Side-chain substitutions in an antibody against a cupin

The target was a cupin from Actinomycetota, possibly one domain of a larger protein. Cupins share a compact β-barrel fold.

Target sequence: MTAPDNPEIGPIGDRVLYEDEHVRIWEMILEPGQRSPLHHHENDYVVVVVEGDHVTVEPDEASEERSGDGYGSVVVEPGQSVFLHKGATEVAINSGVRRYRDIQVELLG

The binder was an antibody Fv, starting from these chains: VH: EVQLLESGGGLVQPGGSLRLSCAASGLTFSNSYMTWVRQAPGKGLEWVSGINGSGDSTYYADSVKGRFTISRDNSKNTLYLQMNSLRAEDTAVYYCAKSNVALVYFAYWGQGTLVTVSS VL: DIQMTQSPSSLSASVGDRVTITCRSSQGIGNALAWYQQKPEKAPQSLIYAASNLLSGVPSRFSGSGSGTDFTLTISNLQPEDFATYYCQQSYLILLTFGGGTKVEIK

The site combined a strand surface bearing E58, V91 and I93, the G33–R35 loop, the loop residue E61 and the target's N-terminal segment. Antibody residues carry H: for heavy or L: for light, and target residues have no prefix. Numbering runs sequentially along each chain rather than following an antibody scheme. All structures and binding effects described here were computed, and none was measured. Each round was built on, and compared with, the best design so far, called the template.

Round 1. The substitution L:A32F enlarged a CDR-L1 alanine that had no steady contact with the target. All told, the variant was predicted to bind more strongly, and it became the template. The new ring lay against R35 and P37, and H:V101 gained a contact with E58. An aromatic face suits both a proline ring and the long arginine side chain, so it plausibly covered surface that alanine could not reach.

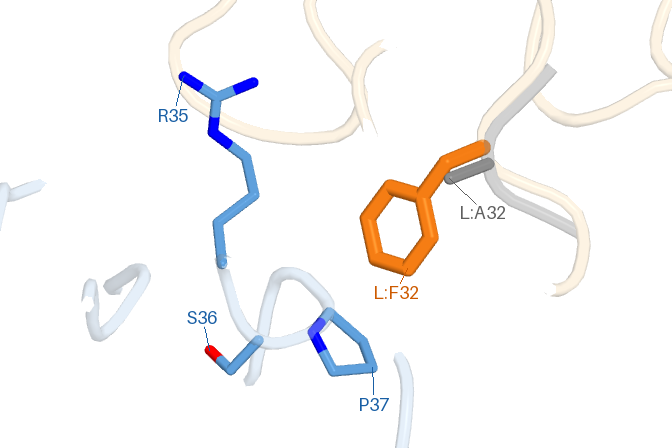
L:A32F beside R35, S36 and P37, with the old side chain in gray, the new one in orange and target residues in blue. These views use one predicted model apiece and draw its polar contacts as dashes; a bond that most other predictions lack is treated as absent in the text.

Round 2. L:I94L altered a CDR-L3 residue that touched I93 and shared a backbone-to-backbone hydrogen bond with G33. Relative to the template, predicted binding was far worse, and isoleucine stayed. The variant could not be placed reliably on the target, leaving no contacts to inspect. The two side chains are isomers, but isoleucine branches at the β-carbon and favors an extended backbone. That shape may have helped hold the loop against G33.

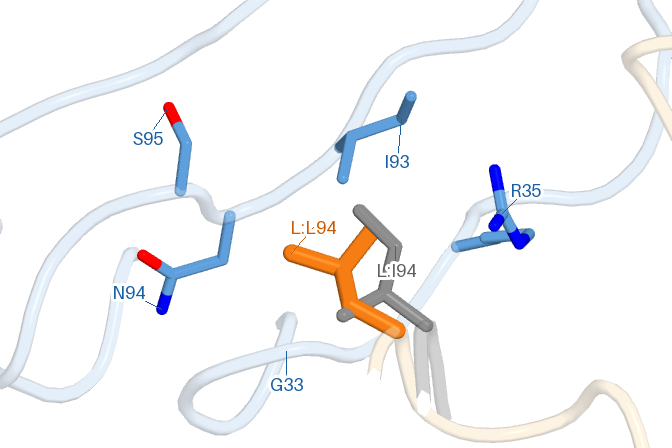
L:I94L with G33, R35, I93, N94 and S95.

Round 3. L:F32A+L:L95P removed the ring that met R35 and P37 and put proline at a CDR-L3 position with no lasting target contact. The predicted call was a large reduction in binding, and both substitutions were dropped. No dependable model of the complex emerged. Going back to alanine gave up the gain of round 1, but the starting design had docked with that alanine. This suggested further harm from proline, perhaps by constraining the backbone next to L:I94.

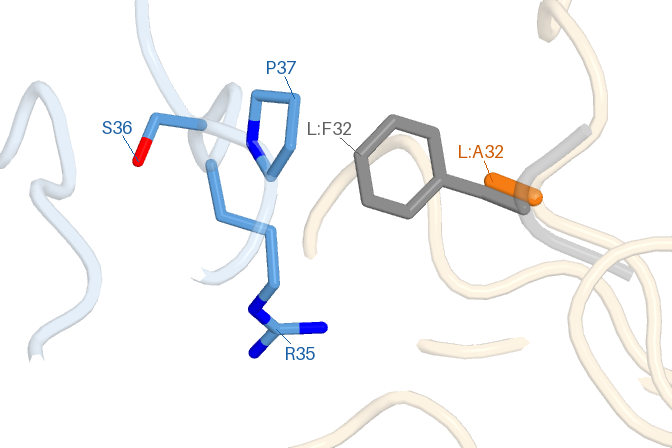
L:F32A near R35, S36 and P37, with the variant laid onto the earlier design's pose.

Round 4. L:L93Y replaced the CDR-L3 leucine that rested on G33 and Q34. Overall, the variant was expected to bind far more weakly, so the template stood. Its position on the target was again uncertain. Glycine has no side chain, so a partner can lie very close to the backbone there, and a long, rigid tyrosine may not have fitted where leucine did.

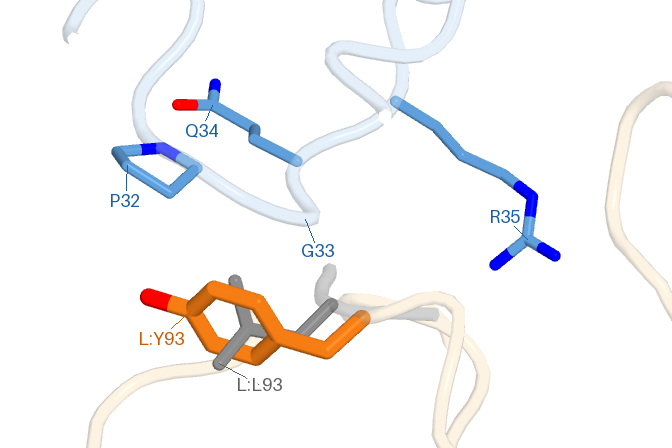
L:L93Y with the target loop P32, G33, Q34 and R35.

Round 5. H:Y108R exchanged a CDR-H3 tyrosine that only grazed A3 in the template. By comparison, the variant probably bound worse in the model, and it was set aside. Arginine reached M1, which offered no acidic side chain to pair with its charge. A contact with a presumably mobile chain end may have been worth little, and the tyrosine may also have supported the antibody's own loop.

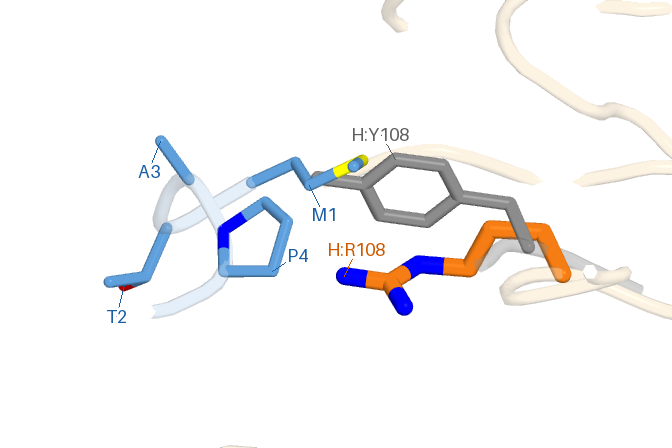
H:Y108R beside the target's M1, T2, A3 and P4.

Round 6. L:L93I swapped the leucine lying on G33 and Q34 for its isomer. The prediction was reduced binding, and leucine was retained. Isoleucine touched the same two residues, so the contacts did not explain the loss. Together with round 4, the result suggested that this position preferred leucine's particular shape to either a β-branched or an aromatic side chain.

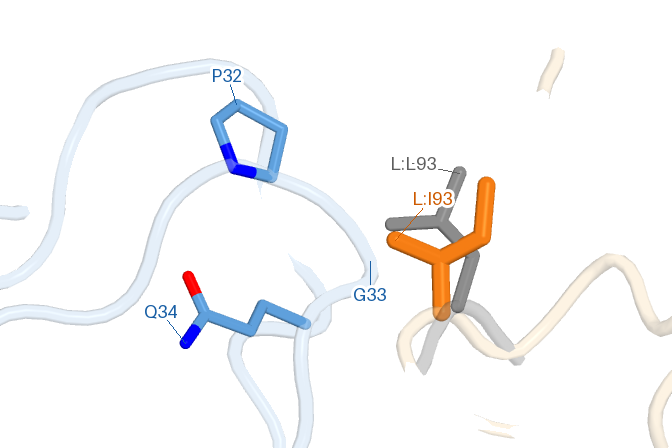
L:L93I with P32, G33 and Q34.

Round 7. H:Y59L changed a CDR-H2 tyrosine that lightly brushed T56, E58 and I93. On balance, the variant was computed to bind far more weakly and was discarded. It yielded no trustworthy bound arrangement. Such light contacts hardly accounted for so large a loss. The flat ring may have braced neighboring antibody loops or bordered the interface in a way leucine could not.

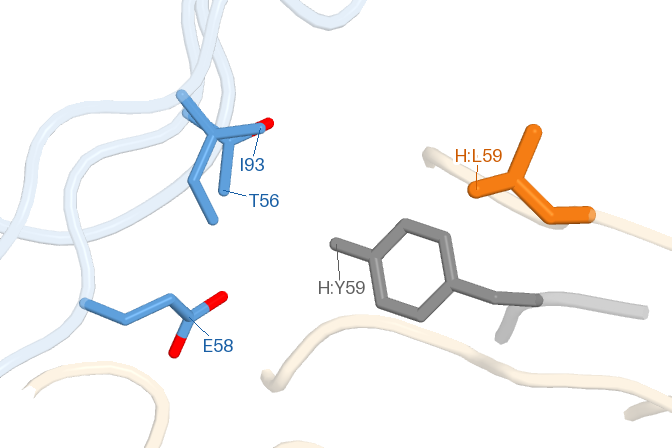
H:Y59L near T56, E58 and I93.

Round 8. H:Y33F+H:G53S+L:L95Q changed one residue each in CDR-H1, CDR-H2 and CDR-L3, none of them in steady contact with the target. Against the template, predicted binding was better, and all three were carried forward. The antibody shifted on the target. H:F33 now leaned on E58 and H:S53 hydrogen-bonded to it through both backbone and side chain, while L:Q95 still made no lasting contact. H:N52 moved from E58 to T56, H:V101 left E58, and H:D56 gained hydrogen bonds to S73. A small hydrogen-bond donor and a nonpolar ring are reasonable partners for a glutamate's tip and stem, but no single substitution could be credited.

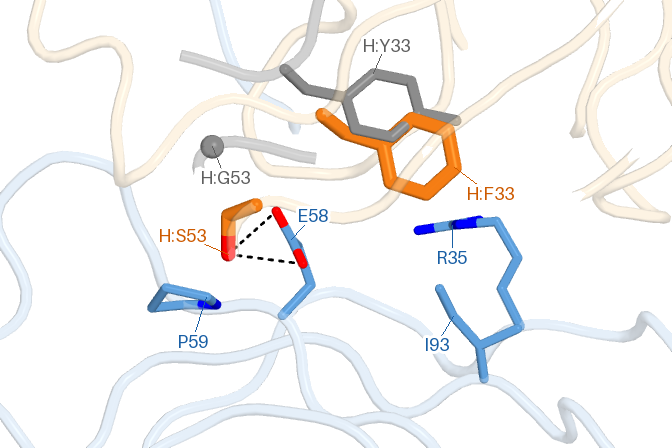
H:Y33F+H:G53S with R35, E58, P59 and I93.

Round 9. H:S54Y enlarged a CDR-H2 serine that just reached G72. The modelled effect was a large drop in binding, and the template was unchanged. Yet tyrosine touched R66, Y71 and G72 and hydrogen-bonded to R66, as did H:N31. These added contacts did not explain the result. Accommodating a rigid ring beside this target loop may have cost more than the contacts returned.

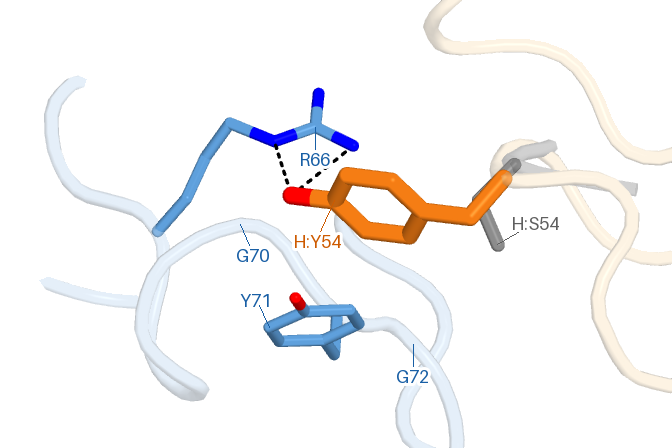
H:S54Y with R66, G70, Y71 and G72.

Round 10. L:Y49S+L:L55T shrank two residues facing the target's N-terminal segment. The framework residue L:Y49 had covered D5, N6 and P7 and hydrogen-bonded to the N6 backbone, while L:L55 in CDR-L2 had touched D5. Taken together, the pair was predicted to bind far more weakly, and neither was kept. Both new residues lacked steady target contacts. H:N100 and H:V101 also lost N6, and H:S57 lost its packing against T56. New CDR-H3 contacts with E58, L38 and R35 evidently did not compensate. The small polar side chains probably removed a platform for the N-terminal segment, though their separate shares were unknown.

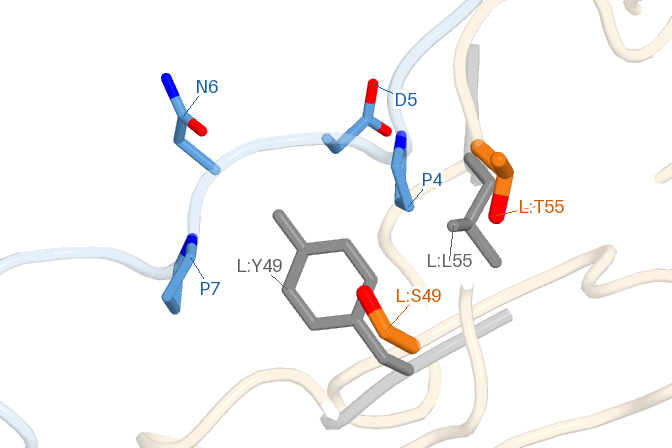
L:Y49S+L:L55T alongside P4, D5, N6 and P7.

Round 11. H:S57N replaced a CDR-H2 serine that sat against T56 and hydrogen-bonded to it. Next to the template, the variant was likely a worse binder by prediction, so serine remained. Asparagine bonded to E58 and S73 instead. H:N52 returned to E58 and L:Y92 gained a backbone bond with R35, but H:Y59 lost S95, and H:N100 and H:V101 lost N6. The longer side chain seemed to trade a close fit at T56 for a less favorable arrangement, despite its new hydrogen bonds.

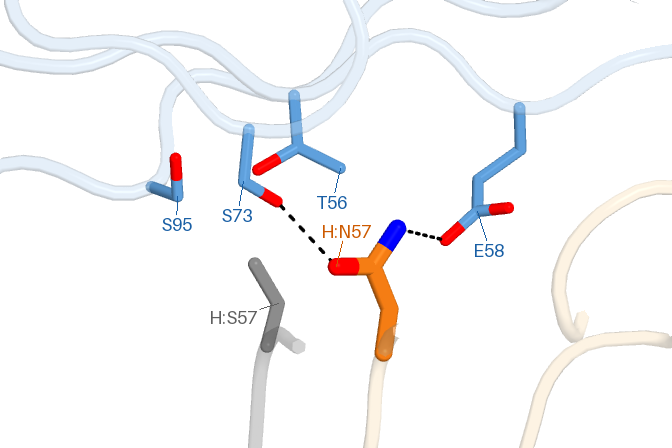
H:S57N among T56, E58, S73 and S95.

Round 12. H:S54K lengthened the serine at the edge of G72 and gave it a positive charge. The predicted call was enhanced binding, and the variant became the template. Lysine settled against G72, while H:D56 lost a hydrogen bond to S73. Unlike the tyrosine of round 9, a flexible chain could adapt to the loop. Its charge may also have suited this acidic region, which includes D69, although no salt bridge was seen.

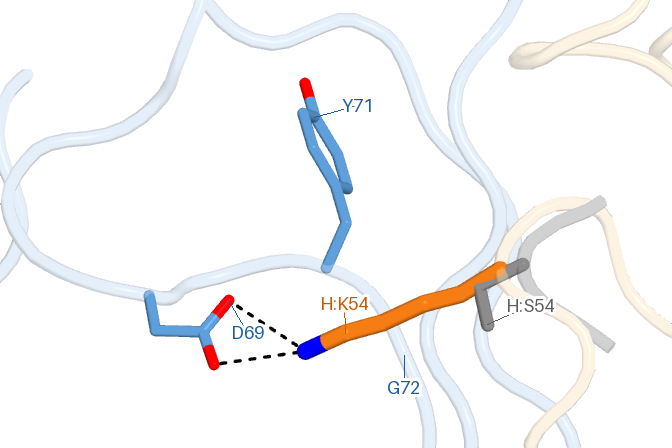
H:S54K near D69, Y71 and G72.

Round 13. L:I94F put a ring in place of the isoleucine that contacted I93 and bonded to the G33 backbone. In sum, the variant was modelled as binding far more weakly, and it was not adopted. Phenylalanine preserved both interactions, so the contacts alone gave no reason. Like leucine in round 2, it lacks a β-branch, which strengthened the inference that isoleucine's shape mattered beyond its being hydrophobic.

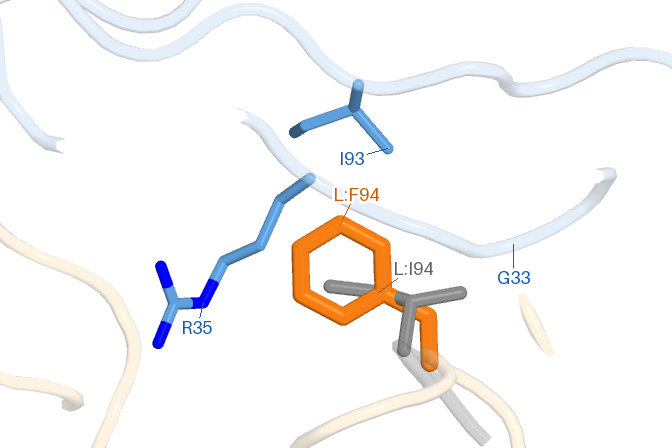
L:I94F with G33, R35 and I93.

Round 14. H:L103G removed a CDR-H3 side chain that touched I93, from a residue whose backbone hydrogen-bonded to R35. Compared with the template, predicted binding was about the same, and leucine was kept. Glycine made only glancing contact with R35. H:A102 moved from P7 to E58 and V91, and hydrogen bonds from H:N100 to N6 and from H:Y105 to D5 disappeared. The loop apparently rearranged enough to offset what it had lost.

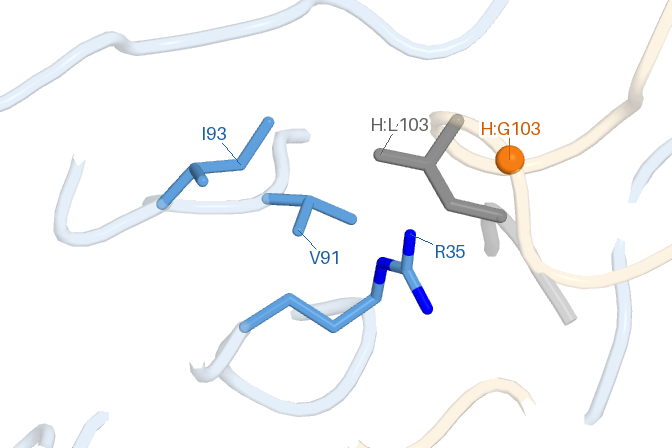
H:L103G with R35, V91 and I93.

Round 15. H:Y59F+H:A102S removed the hydroxyl from a tyrosine then touching S95 and added one to a CDR-H3 alanine touching P7. The computed effect was improved binding, and both substitutions were carried forward. H:F59 contacted I93 as well as S95, H:S102 formed a backbone hydrogen bond to R35, and H:K54 lost its contact with G72. Unlike leucine in round 7, phenylalanine preserved the ring, and it suited the nonpolar I93. Serine may have favored a loop shape that presented its backbone to R35. The two contributions could not be separated.

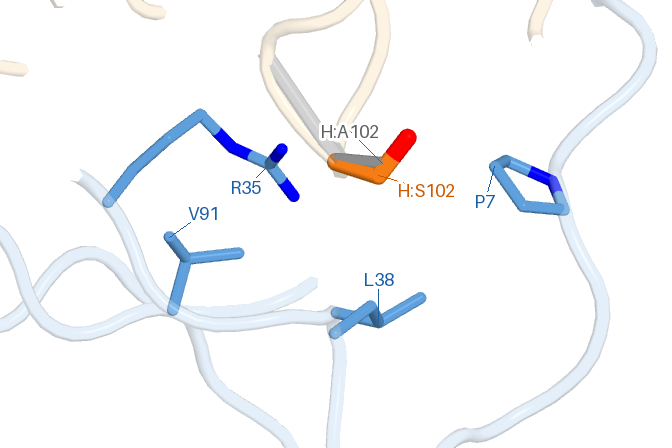
H:A102S near P7, R35, L38 and V91.

The best design overall carried H:Y33F+H:G53S+H:S54K+H:Y59F+H:A102S+L:A32F+L:L95Q. It was predicted to bind far better than the starting antibody, and its interface was modelled with confidence.

Final sequences: VH: EVQLLESGGGLVQPGGSLRLSCAASGLTFSNSFMTWVRQAPGKGLEWVSGINSKGDSTFYADSVKGRFTISRDNSKNTLYLQMNSLRAEDTAVYYCAKSNVSLVYFAYWGQGTLVTVSS VL: DIQMTQSPSSLSASVGDRVTITCRSSQGIGNFLAWYQQKPEKAPQSLIYAASNLLSGVPSRFSGSGSGTDFTLTISNLQPEDFATYYCQQSYLIQLTFGGGTKVEIK

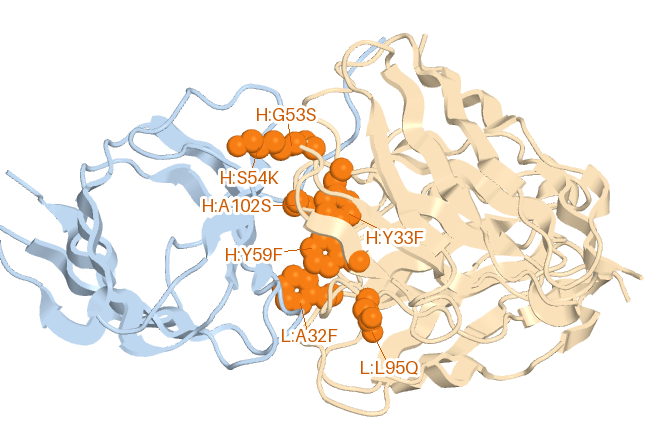
The final complex, with the target in pale blue, the antibody in pale orange and side chains that differ from the start as orange spheres.

At the target's G33–R35 loop, the predictions favored closely fitted hydrophobic side chains: a ring at L:32 against R35, leucine at L:93 over G33 and Q34, and isoleucine at L:94, bonded to the G33 backbone and touching I93. On the strands, they favored an aromatic residue at H:59 near I93, a small serine at H:57 for T56, and the combination that placed H:F33 and H:S53 around E58. H:S102 offered its backbone to R35, and a flexible lysine was preferred at H:54. H:K98 formed a salt bridge with E61 in both the starting and final models, although it was never varied. The N-terminal segment was best served by keeping L:Y49 and L:L55, whereas the H:L103 side chain appeared dispensable.

The predictions argued against reshaping L:93 or L:94, even with isomers, and against losing the ring at H:59 or shrinking L:49 and L:55 together. They also disfavored tyrosine at H:54, asparagine at H:57, arginine at H:108 and probably proline at L:95. For this target, side-chain shape was a better guide to predicted binding than added contacts.